Q: What is the target?

A: It is a lysozyme from Pseudomonadota, possibly one domain of the full protein. Every structure here is computed, and each change in binding is a prediction rather than a measurement.

Q: The target's sequence is: MTKSKSLPAIGQSDRDLAAMLERHEGRRAHPYRDQVGKLTIGVGRNLDDRGLSAEEIDMLLAHDIAIARAGCRALFPAFDGFGRKRQAALISMAFNLGQTRLACFRRMRAAINDGNWIGASHEALDSYWAGQVGHRAQEIATLLRSSSKPG

The starting design, a 68-residue minibinder, is: MSREEIRRLTREAILASEDMDEVEKALGRLYRRLLPIVGAEIGEEAAKKRLHEVMDKVRAEVAAERAQ

Predicted complex (target, then binder):
Amino acid sequence: MTKSKSLPAIGQSDRDLAAMLERHEGRRAHPYRDQVGKLTIGVGRNLDDRGLSAEEIDMLLAHDIAIARAGCRALFPAFDGFGRKRQAALISMAFNLGQTRLACFRRMRAAINDGNWIGASHEALDSYWAGQVGHRAQEIATLLRSSSKPG
Amino acid sequence: MSREEIRRLTREAILASEDMDEVEKALGRLYRRLLPIVGAEIGEEAAKKRLHEVMDKVRAEVAAERAQ
């Protein structure tokens, strides 16, 4: 099956119910412990016992990839013209680091702006981030060096 | 090597750095130096966890201080 599944939306007939649930449960963007110590988030979502569905995980991932891609476009003017492997490498870095920390890789960014992908790969590895993520950084460095078609 | 020693060395490395690119490199060098030392005491996987936990916290603390 190749089609993505849409997440349900709150229907019009349920808007009063949703408002009541938010009043009763609260609306929390960050995790908290409920009265019995269970890790909880959002509108009463018990993370310890219920967690996230596959559909919810896919929705969060798609959203987070979109944020990371937007960060890459902001940092690399020629981003959309890079090969797909290079785009994937940079999106993966932005996803992991956030845009603000990725922006601090000034030598890597300069190398990319000059078309020097070997240099960019070296600069990505010469970092605290590379130590933090271990083998992931090697995989990313390989992708940065890889010639590929734009996506 | 104690958590407090790791904190001190991390703070020194960050404060000696003049820009954020240098902080990434300085912390990279520090991590590579400390990993075998701490690893010899508590094992490599535990050392990675401890170093990341302490070093990330110190970086966040210094960043917050600089924003004020």
């Amino acid at each position: 099956m190749t089609k993505s599944k849409s997440l349900p939306a709150i229907g019009q007939s349920d808007r009063d119910l949703a408002a009541m649930l938010e009043r009763h449960e609260g609306r929390r963007a960050h995790p908290y412990r409920d009265q019995v110590g269970k890790l909880t988030i959002g509108v009463g979502r018990n993370l310890d016992d219920r967690g996230l569905s596959a559909e919810e995980i896919d929705m969060l991932l798609a959203h987070d990839i979109a944020i990371a891609r937007a960060g890459c476009r902001a940092l690399f003017p020629a981003f959309d013209g890079f090969g797909r492997k290079r785009q994937a490498a940079l999106i993966s870095m932005a996803f992991n680091l956030g845009q603000t920390r990725l922006a601090c890789f000034r030598r890597m960014r300069a190398a990319i702006n000059d078309g020097n992908w070997i240099g960019a790969s070296h600069e990505a590895l010469d970092s605290y981030w590379a130590g933090q993520v271990g083998h992931r950084a090697q995989e990313i460095a390989t992708l940065l060096r890889s010639s590929s078609k734009p996506g | 090597m104690s958590r407090e020693e790791i904190r001190r060395l991390t703070r020194e490395a960050i404060l000696a750095s003049e820009d954020m690119d240098e902080v990434e490199k300085a912390l990279g060098r520090l991590y590579r130096r400390l990993l075998p030392i701490v690893g010899a005491e508590i094992g490599e996987e535990a050392a990675k966890k401890r170093l990341h936990e302490v070093m990330d916290k110190v970086r966040a603390e210094v960043a917050a201080e600089r924003a004020q």

Where on the target is the site?

A: It spans two largely helical stretches, Arg101 to Arg107 and Glu123 to Gln132, with Phe105, Asp126 and Ser127 in loops. Each design is compared with the parent, meaning the best design so far.

Q: Suppose L51F were present in the binder's third helix. Would it be predicted to bind more poorly?

A: Yes, more poorly. The swap replaces leucine with a larger aromatic side chain, but neither version is placed reliably on the target, so contacts cannot explain the drop.

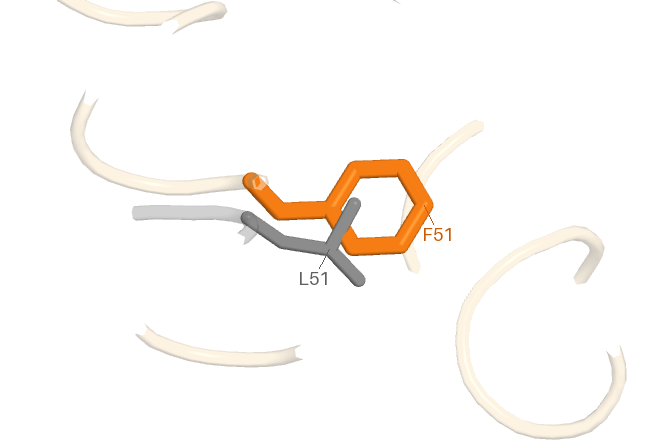
Close-up of L51F, with the old side chain gray and the new one orange; target residues, blue in these views, are too distant to appear. The close-ups each come from a single predicted structure, whose polar contacts are dashed; the description keeps to bonds found in a majority of the models.

Q: Is E24D, in the second helix, a predicted gain, loss or neutral change?

A: A loss. Aspartate keeps the negative charge on a side chain one carbon shorter. Both poses are uncertain, so the lost reach cannot be tied to any partner.

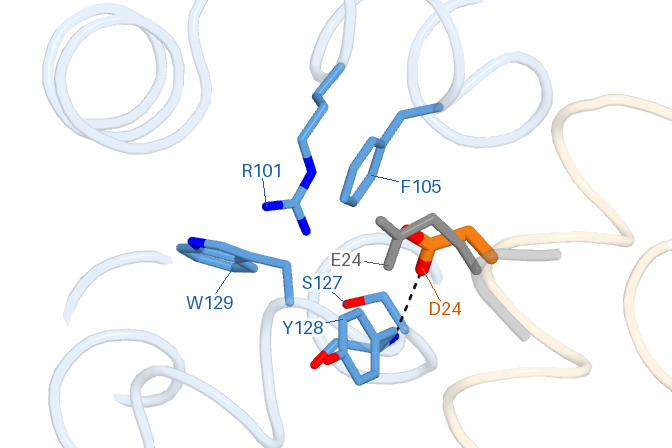
E24D with target Arg101, Phe105, Ser127, Tyr128 and Trp129.

Q: Classify the expected effect of E22P on affinity: enhancing, neutral or detrimental?

A: Detrimental. Proline removes a charge and a backbone hydrogen-bond donor near the start of the second helix. With no dependable pose before or after, the cause stays open.

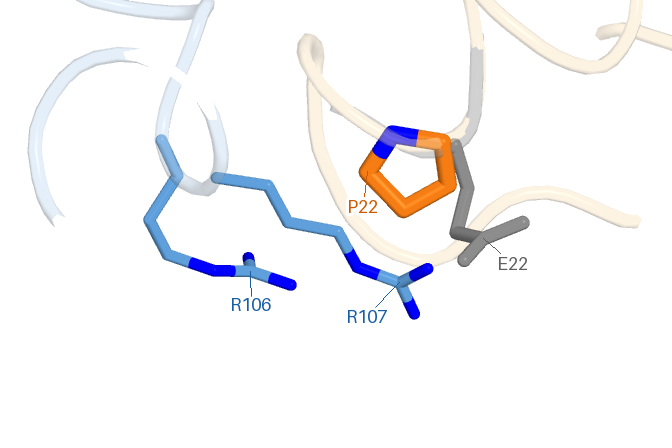
E22P with target Arg106 and Arg107.

Q: Would D19W make the modelled binding poorer?

A: Yes. A small acid in the loop before the second helix becomes a bulky aromatic residue. Neither design docks convincingly enough to show whether charge or size matters.

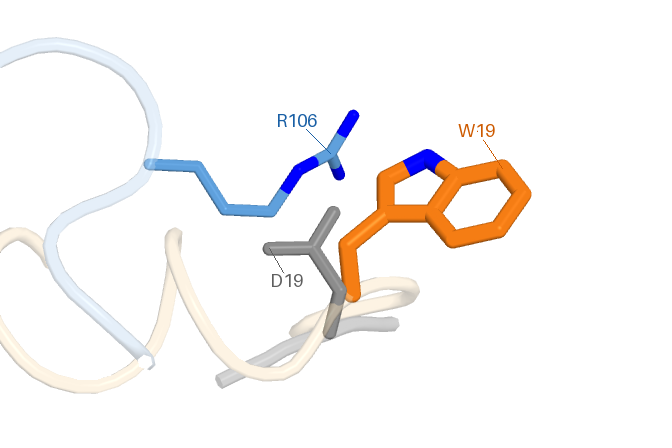
D19W with target Arg106.

Q: How would you label R32I for predicted binding?

A: A loss. Isoleucine puts a branched, nonpolar group in the second helix where arginine offered long-reaching hydrogen-bond donors. Again, neither version has a trustworthy interface to inspect.

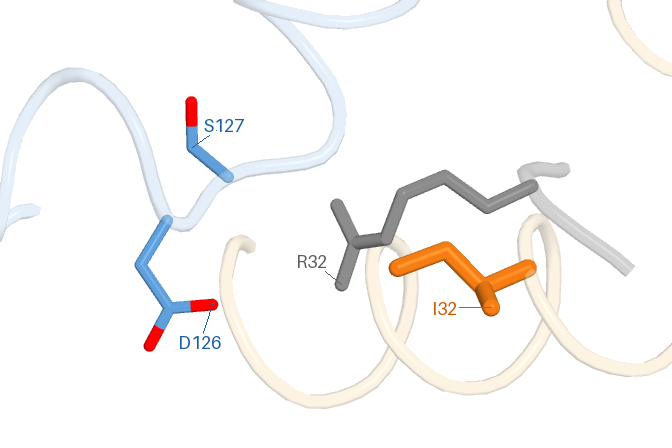
R32I with target Asp126 and Ser127.

Q: What is the computed effect of E24R on affinity?

A: Detrimental. The swap reverses the charge at binder position 24, and the placement remains unresolved. The starting design is still the parent.

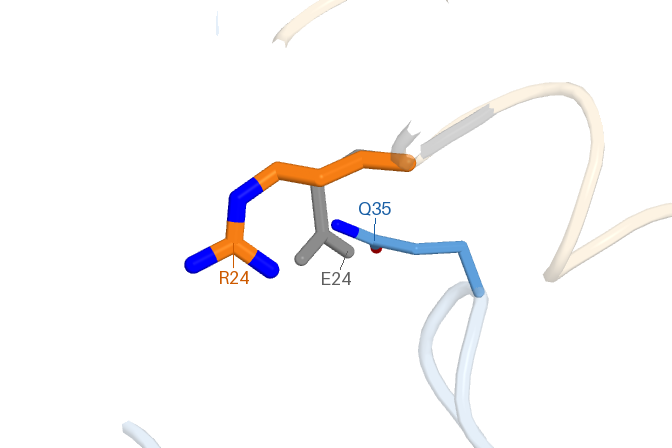
E24R with target Gln35, the old binder superimposed on the new pose.

Q: Suppose the third helix carried H52F. Would predicted binding suffer?

A: No, it would be far better. With His52 the binder had no settled position. It now docks confidently, with Phe52 resting against target Tyr128, Gly131 and Gln132. A nonpolar ring plausibly suits the tyrosine and the exposed backbone at glycine, though that need not be the only way to fill this spot. This design becomes the parent.

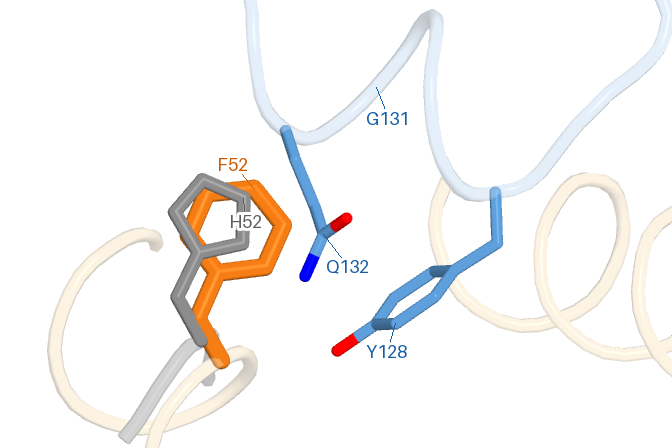
H52F with target Tyr128, Gly131 and Gln132.

Q: Is E22D on that parent a predicted gain, loss or neutral change?

A: A gain. Binder Glu22 only grazed target Arg107, whereas Asp22 lies against it and hydrogen-bonds to its backbone. The shorter side chain seems to position the acid better, despite bringing it near the like charge of target Glu123. The swap is carried forward with H52F.

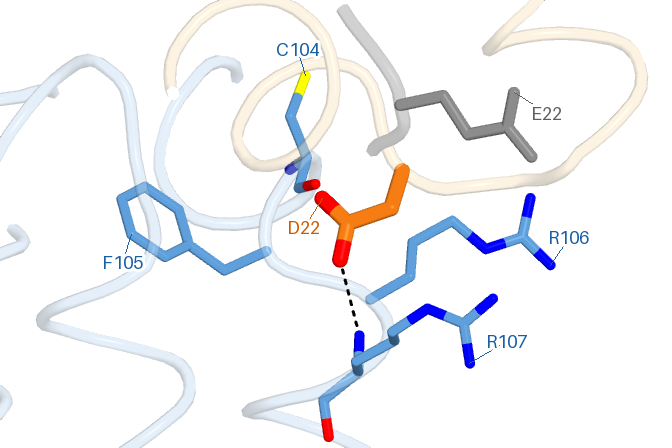
E22D with target Cys104, Phe105, Arg106 and Arg107.

Q: How do the predictions classify E24F?

A: Strongly detrimental, and the binder no longer docks reliably. Its Glu24 lay against target Arg101, Cys104 and Phe105, formed a salt bridge with Arg101, and hydrogen-bonded to the backbone of Tyr128 and Trp129. It thus linked both stretches of the site. A phenyl ring can replace neither the charge nor the side-chain hydrogen bonds, which probably explains the collapse.

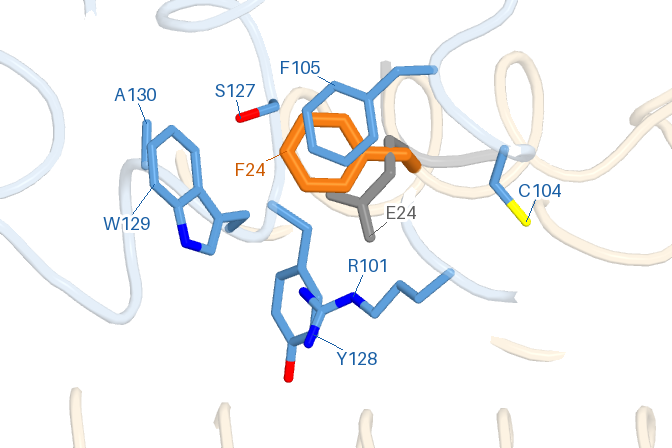
E24F, overlaid on the earlier design's pose, with target Arg101, Cys104, Phe105, Ser127, Tyr128, Trp129 and Ala130.

Q: With M20E at the start of the second helix, would a poorer binder be expected?

A: No, a better one. Binder Met20 just brushed target Arg107, while Glu20 sits against Cys104. Nearby, binder Asp19 gains a salt bridge with target Arg106, and binder Asp21 gains contact with Phe105 and a hydrogen bond to the Arg107 backbone.

Binder Asp22 gives up its own bond to that backbone, and binder Tyr31 leaves Tyr128, but binder Lys25 is no longer close to the like-charged Arg107. The benefit may come from this resettling, since Glu20 makes no salt bridge itself. The parent now carries H52F, E22D and M20E.

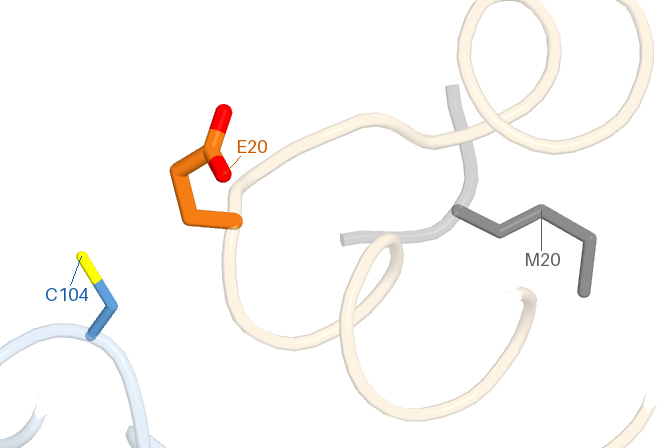
M20E with target Cys104, the old binder superimposed on the new pose.

Q: Which label does D21E get for modelled binding?

A: Loss. Binder Asp21 fits against target Phe105, Arg106 and Arg107, with a backbone-to-backbone hydrogen bond to Cys104 and both a hydrogen bond and a salt bridge to Arg107. Glu21 keeps much of this and adds a salt bridge with Arg106, but loses the Cys104 bond and approaches the negative Glu123.

Binder Asp22 also loses its bridge to Arg106, and binder Lys25 its bonds to the backbone of Glu123 and Asp126. The extra length appears to disturb the neighbors more than the new contacts repay.

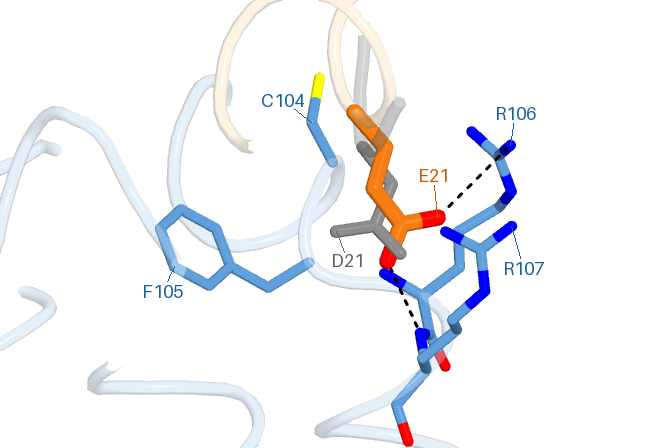
D21E with target Cys104, Phe105, Arg106 and Arg107.

Q: Is R59K, in the third helix, expected to be enhancing, neutral or detrimental?

A: Neutral. Either side chain leaves a positive charge near target Arg101, so any repulsion presumably remains. Binder Arg32 picks up a salt bridge with target Asp126 without evident benefit, and the parent is unchanged.

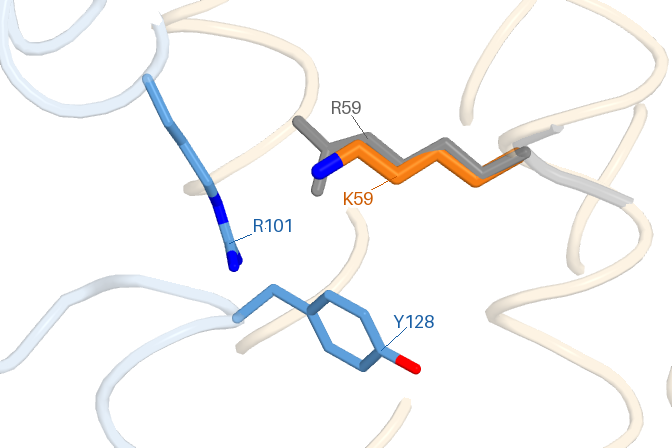
R59K with target Arg101 and Tyr128.

Q: Suppose M55N were present. Would computed binding be poorer?

A: Yes. Met55, in the binder's third helix, rests on target Tyr128. Asn55 still touches it, but a short polar amide is probably a poorer cover for an aromatic ring. Neighboring binder Asp56 loses its packing against Tyr128 and its hydrogen bond to Gln132, and binder Asp21 no longer nestles against Arg107.

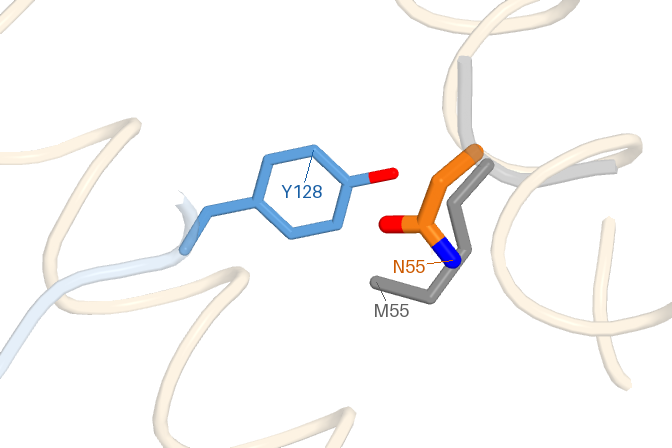
M55N with target Tyr128.

Q: Is D21F a gain, a loss or neutral in the predictions?

A: A loss. Binder Phe21 keeps only a contact with target Arg106, giving up aspartate's hydrogen bonds and its salt bridge with Arg107. Binder Glu20 leaves Cys104, and binder Lys25 loses its bonds to the target backbone and comes near Arg107. Taken with D21E, this suggests that the position needs both a negative charge and a short side chain.

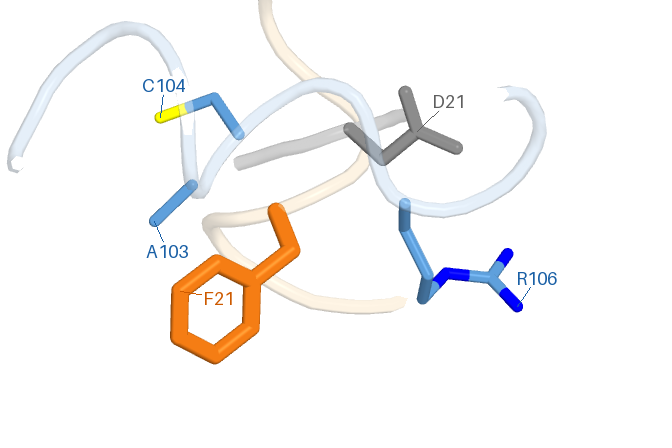
D21F with target Ala103, Cys104 and Arg106, the old binder superimposed on the new pose.

Q: How is F52N predicted to affect affinity?

A: It is about neutral. Binder Asn52 trades the ring's contacts with target Tyr128, Gly131 and Gln132 for a hydrogen bond to Gln132. Elsewhere, binder Asp21 gains a bond to the Arg106 backbone, while binder Asp22, Lys25 and Arg32 each lose an interaction. So an aromatic ring is not essential in this parent, and the contacts do not show why histidine fared so much worse in the starting design. Phe52 stays.

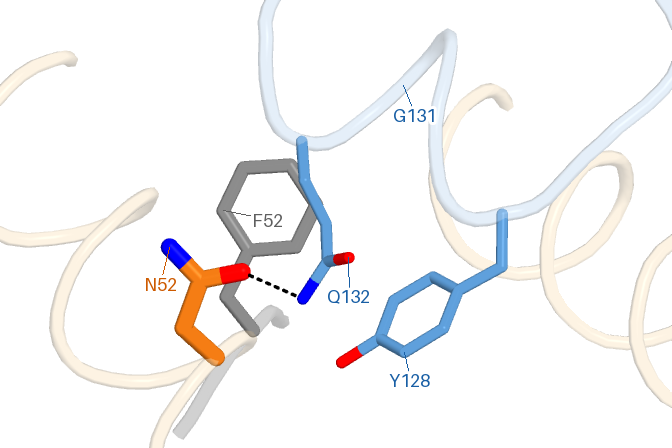
F52N with target Tyr128, Gly131 and Gln132.

Q: Would D22Y be expected to weaken binding?

A: Yes, greatly. In the parent, binder Asp22 forms salt bridges with both target Arg106 and Arg107. Tyr22 merely leans on Arg106, and adjacent binder Asp21 loses its packing against Phe105 and Arg107, along with its bond to the Arg107 backbone. A large neutral ring seems to cost both the charge pairing and the close fit next door.

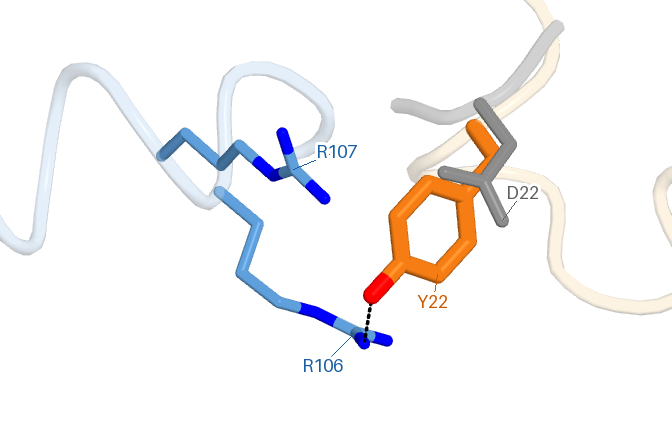
D22Y with target Arg106 and Arg107.

Q: What predicted label fits M55L?

A: Neutral. Binder Leu55 lies against target Tyr128 as methionine does, and nothing is lost elsewhere. Set beside M55N, this suggests that a sizeable nonpolar side chain matters more than its exact shape. The salt bridge between binder Arg32 and target Asp126 appears in both variants, so it is a poor guide to the outcome. The parent keeps Met55.

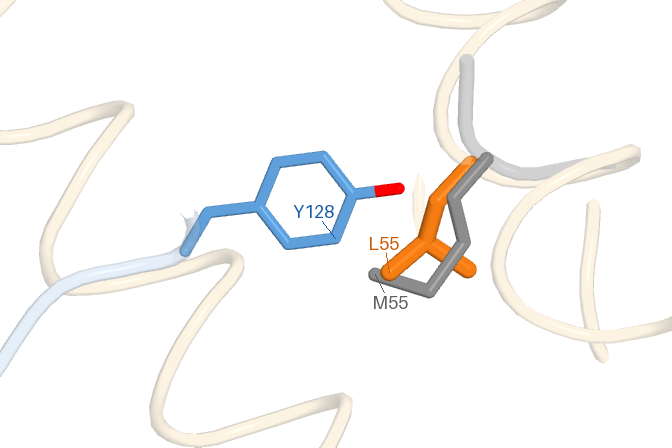
M55L with target Tyr128.

Q: Classify the modelled effect of R32H on affinity.

A: Detrimental. Binder Arg32 hydrogen-bonds to the backbone of target Leu125 and Ser127, whereas His32 makes no lasting contact. Binder Lys25 also loses its bonds to the backbone of Glu123 and Asp126. Histidine is shorter and mostly uncharged, so it probably cannot reach the carbonyls that arginine engages.

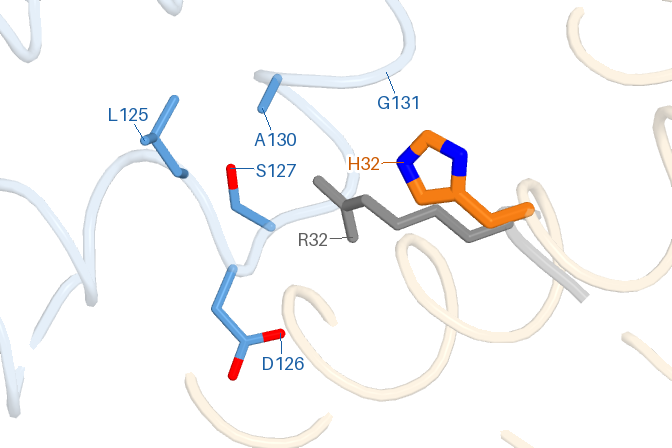
R32H with target Leu125, Asp126, Ser127, Ala130 and Gly131.

Q: Suppose F52E were present. Would the predicted binding be poorer?

A: Yes. Of the ring's three target partners, binder Glu52 touches only Gln132, and it lacks the hydrogen bond that asparagine made. Binder Glu24 and Tyr31 gain contact with Tyr128, but binder Asp22 loses its bridge to Arg106 and binder Lys25 its bonds to the target backbone. Since a neutral amide is tolerated, the trouble may be a charge with no partner, rather than polarity itself.

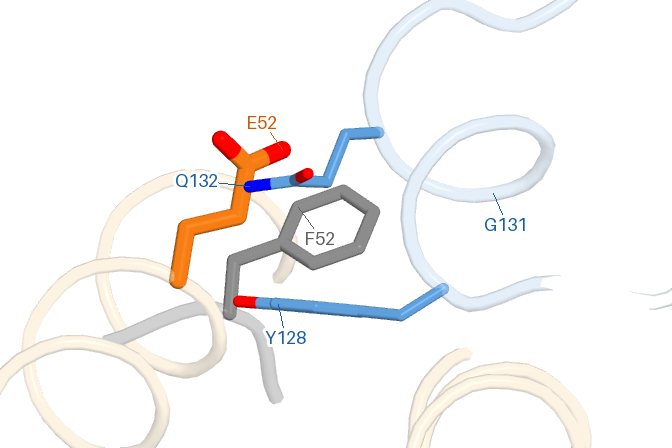
F52E with target Tyr128, Gly131 and Gln132.

Q: Which design is best overall?

A: The one carrying H52F, E22D and M20E. It has a confident modelled interface and is predicted to bind far better than the starting design.

Its sequence is: MSREEIRRLTREAILASEDEDDVEKALGRLYRRLLPIVGAEIGEEAAKKRLFEVMDKVRAEVAAERAQ

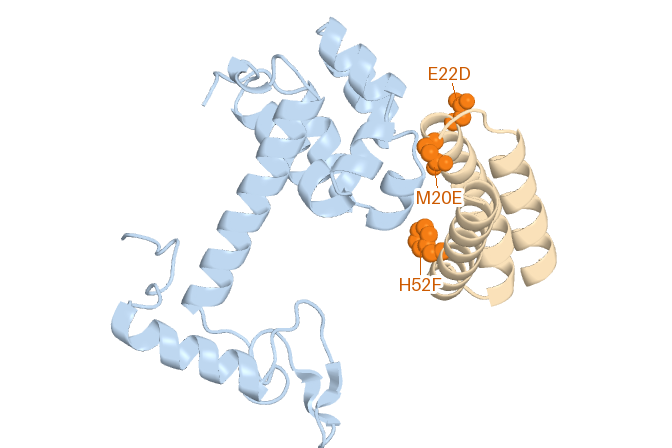
The whole final complex, with the target pale blue, the binder pale orange and the side chains that differ from the start as orange spheres.

Q: What does this target want from a binder?

A: The predictions favor an acidic cluster at the start of the binder's second helix, facing target Cys104 to Arg107. Aspartate suits positions 21 and 22 better than glutamate, with Asp19 and Glu20 alongside. Binder Glu24 is a central anchor, pairing with target Arg101 and bonding to the backbone of Tyr128 and Trp129.

Further along that helix, long basic side chains meet target Glu123 to Ser127. Binder Arg32 reaches the backbone there, and binder Lys25 and Arg29 form salt bridges with Glu123 and Asp126 respectively, although those two positions are untested by swaps.

Around target Tyr128 and Gln132, the predictions favor methionine or leucine at binder position 55 and phenylalanine or asparagine at 52, with binder Leu27 and Asp56 adding contacts. They argue against aromatic rings in place of the acids at 19, 21, 22 and 24, a shorter side chain at 24 or 32, a small polar residue at 55, and histidine or glutamate at 52.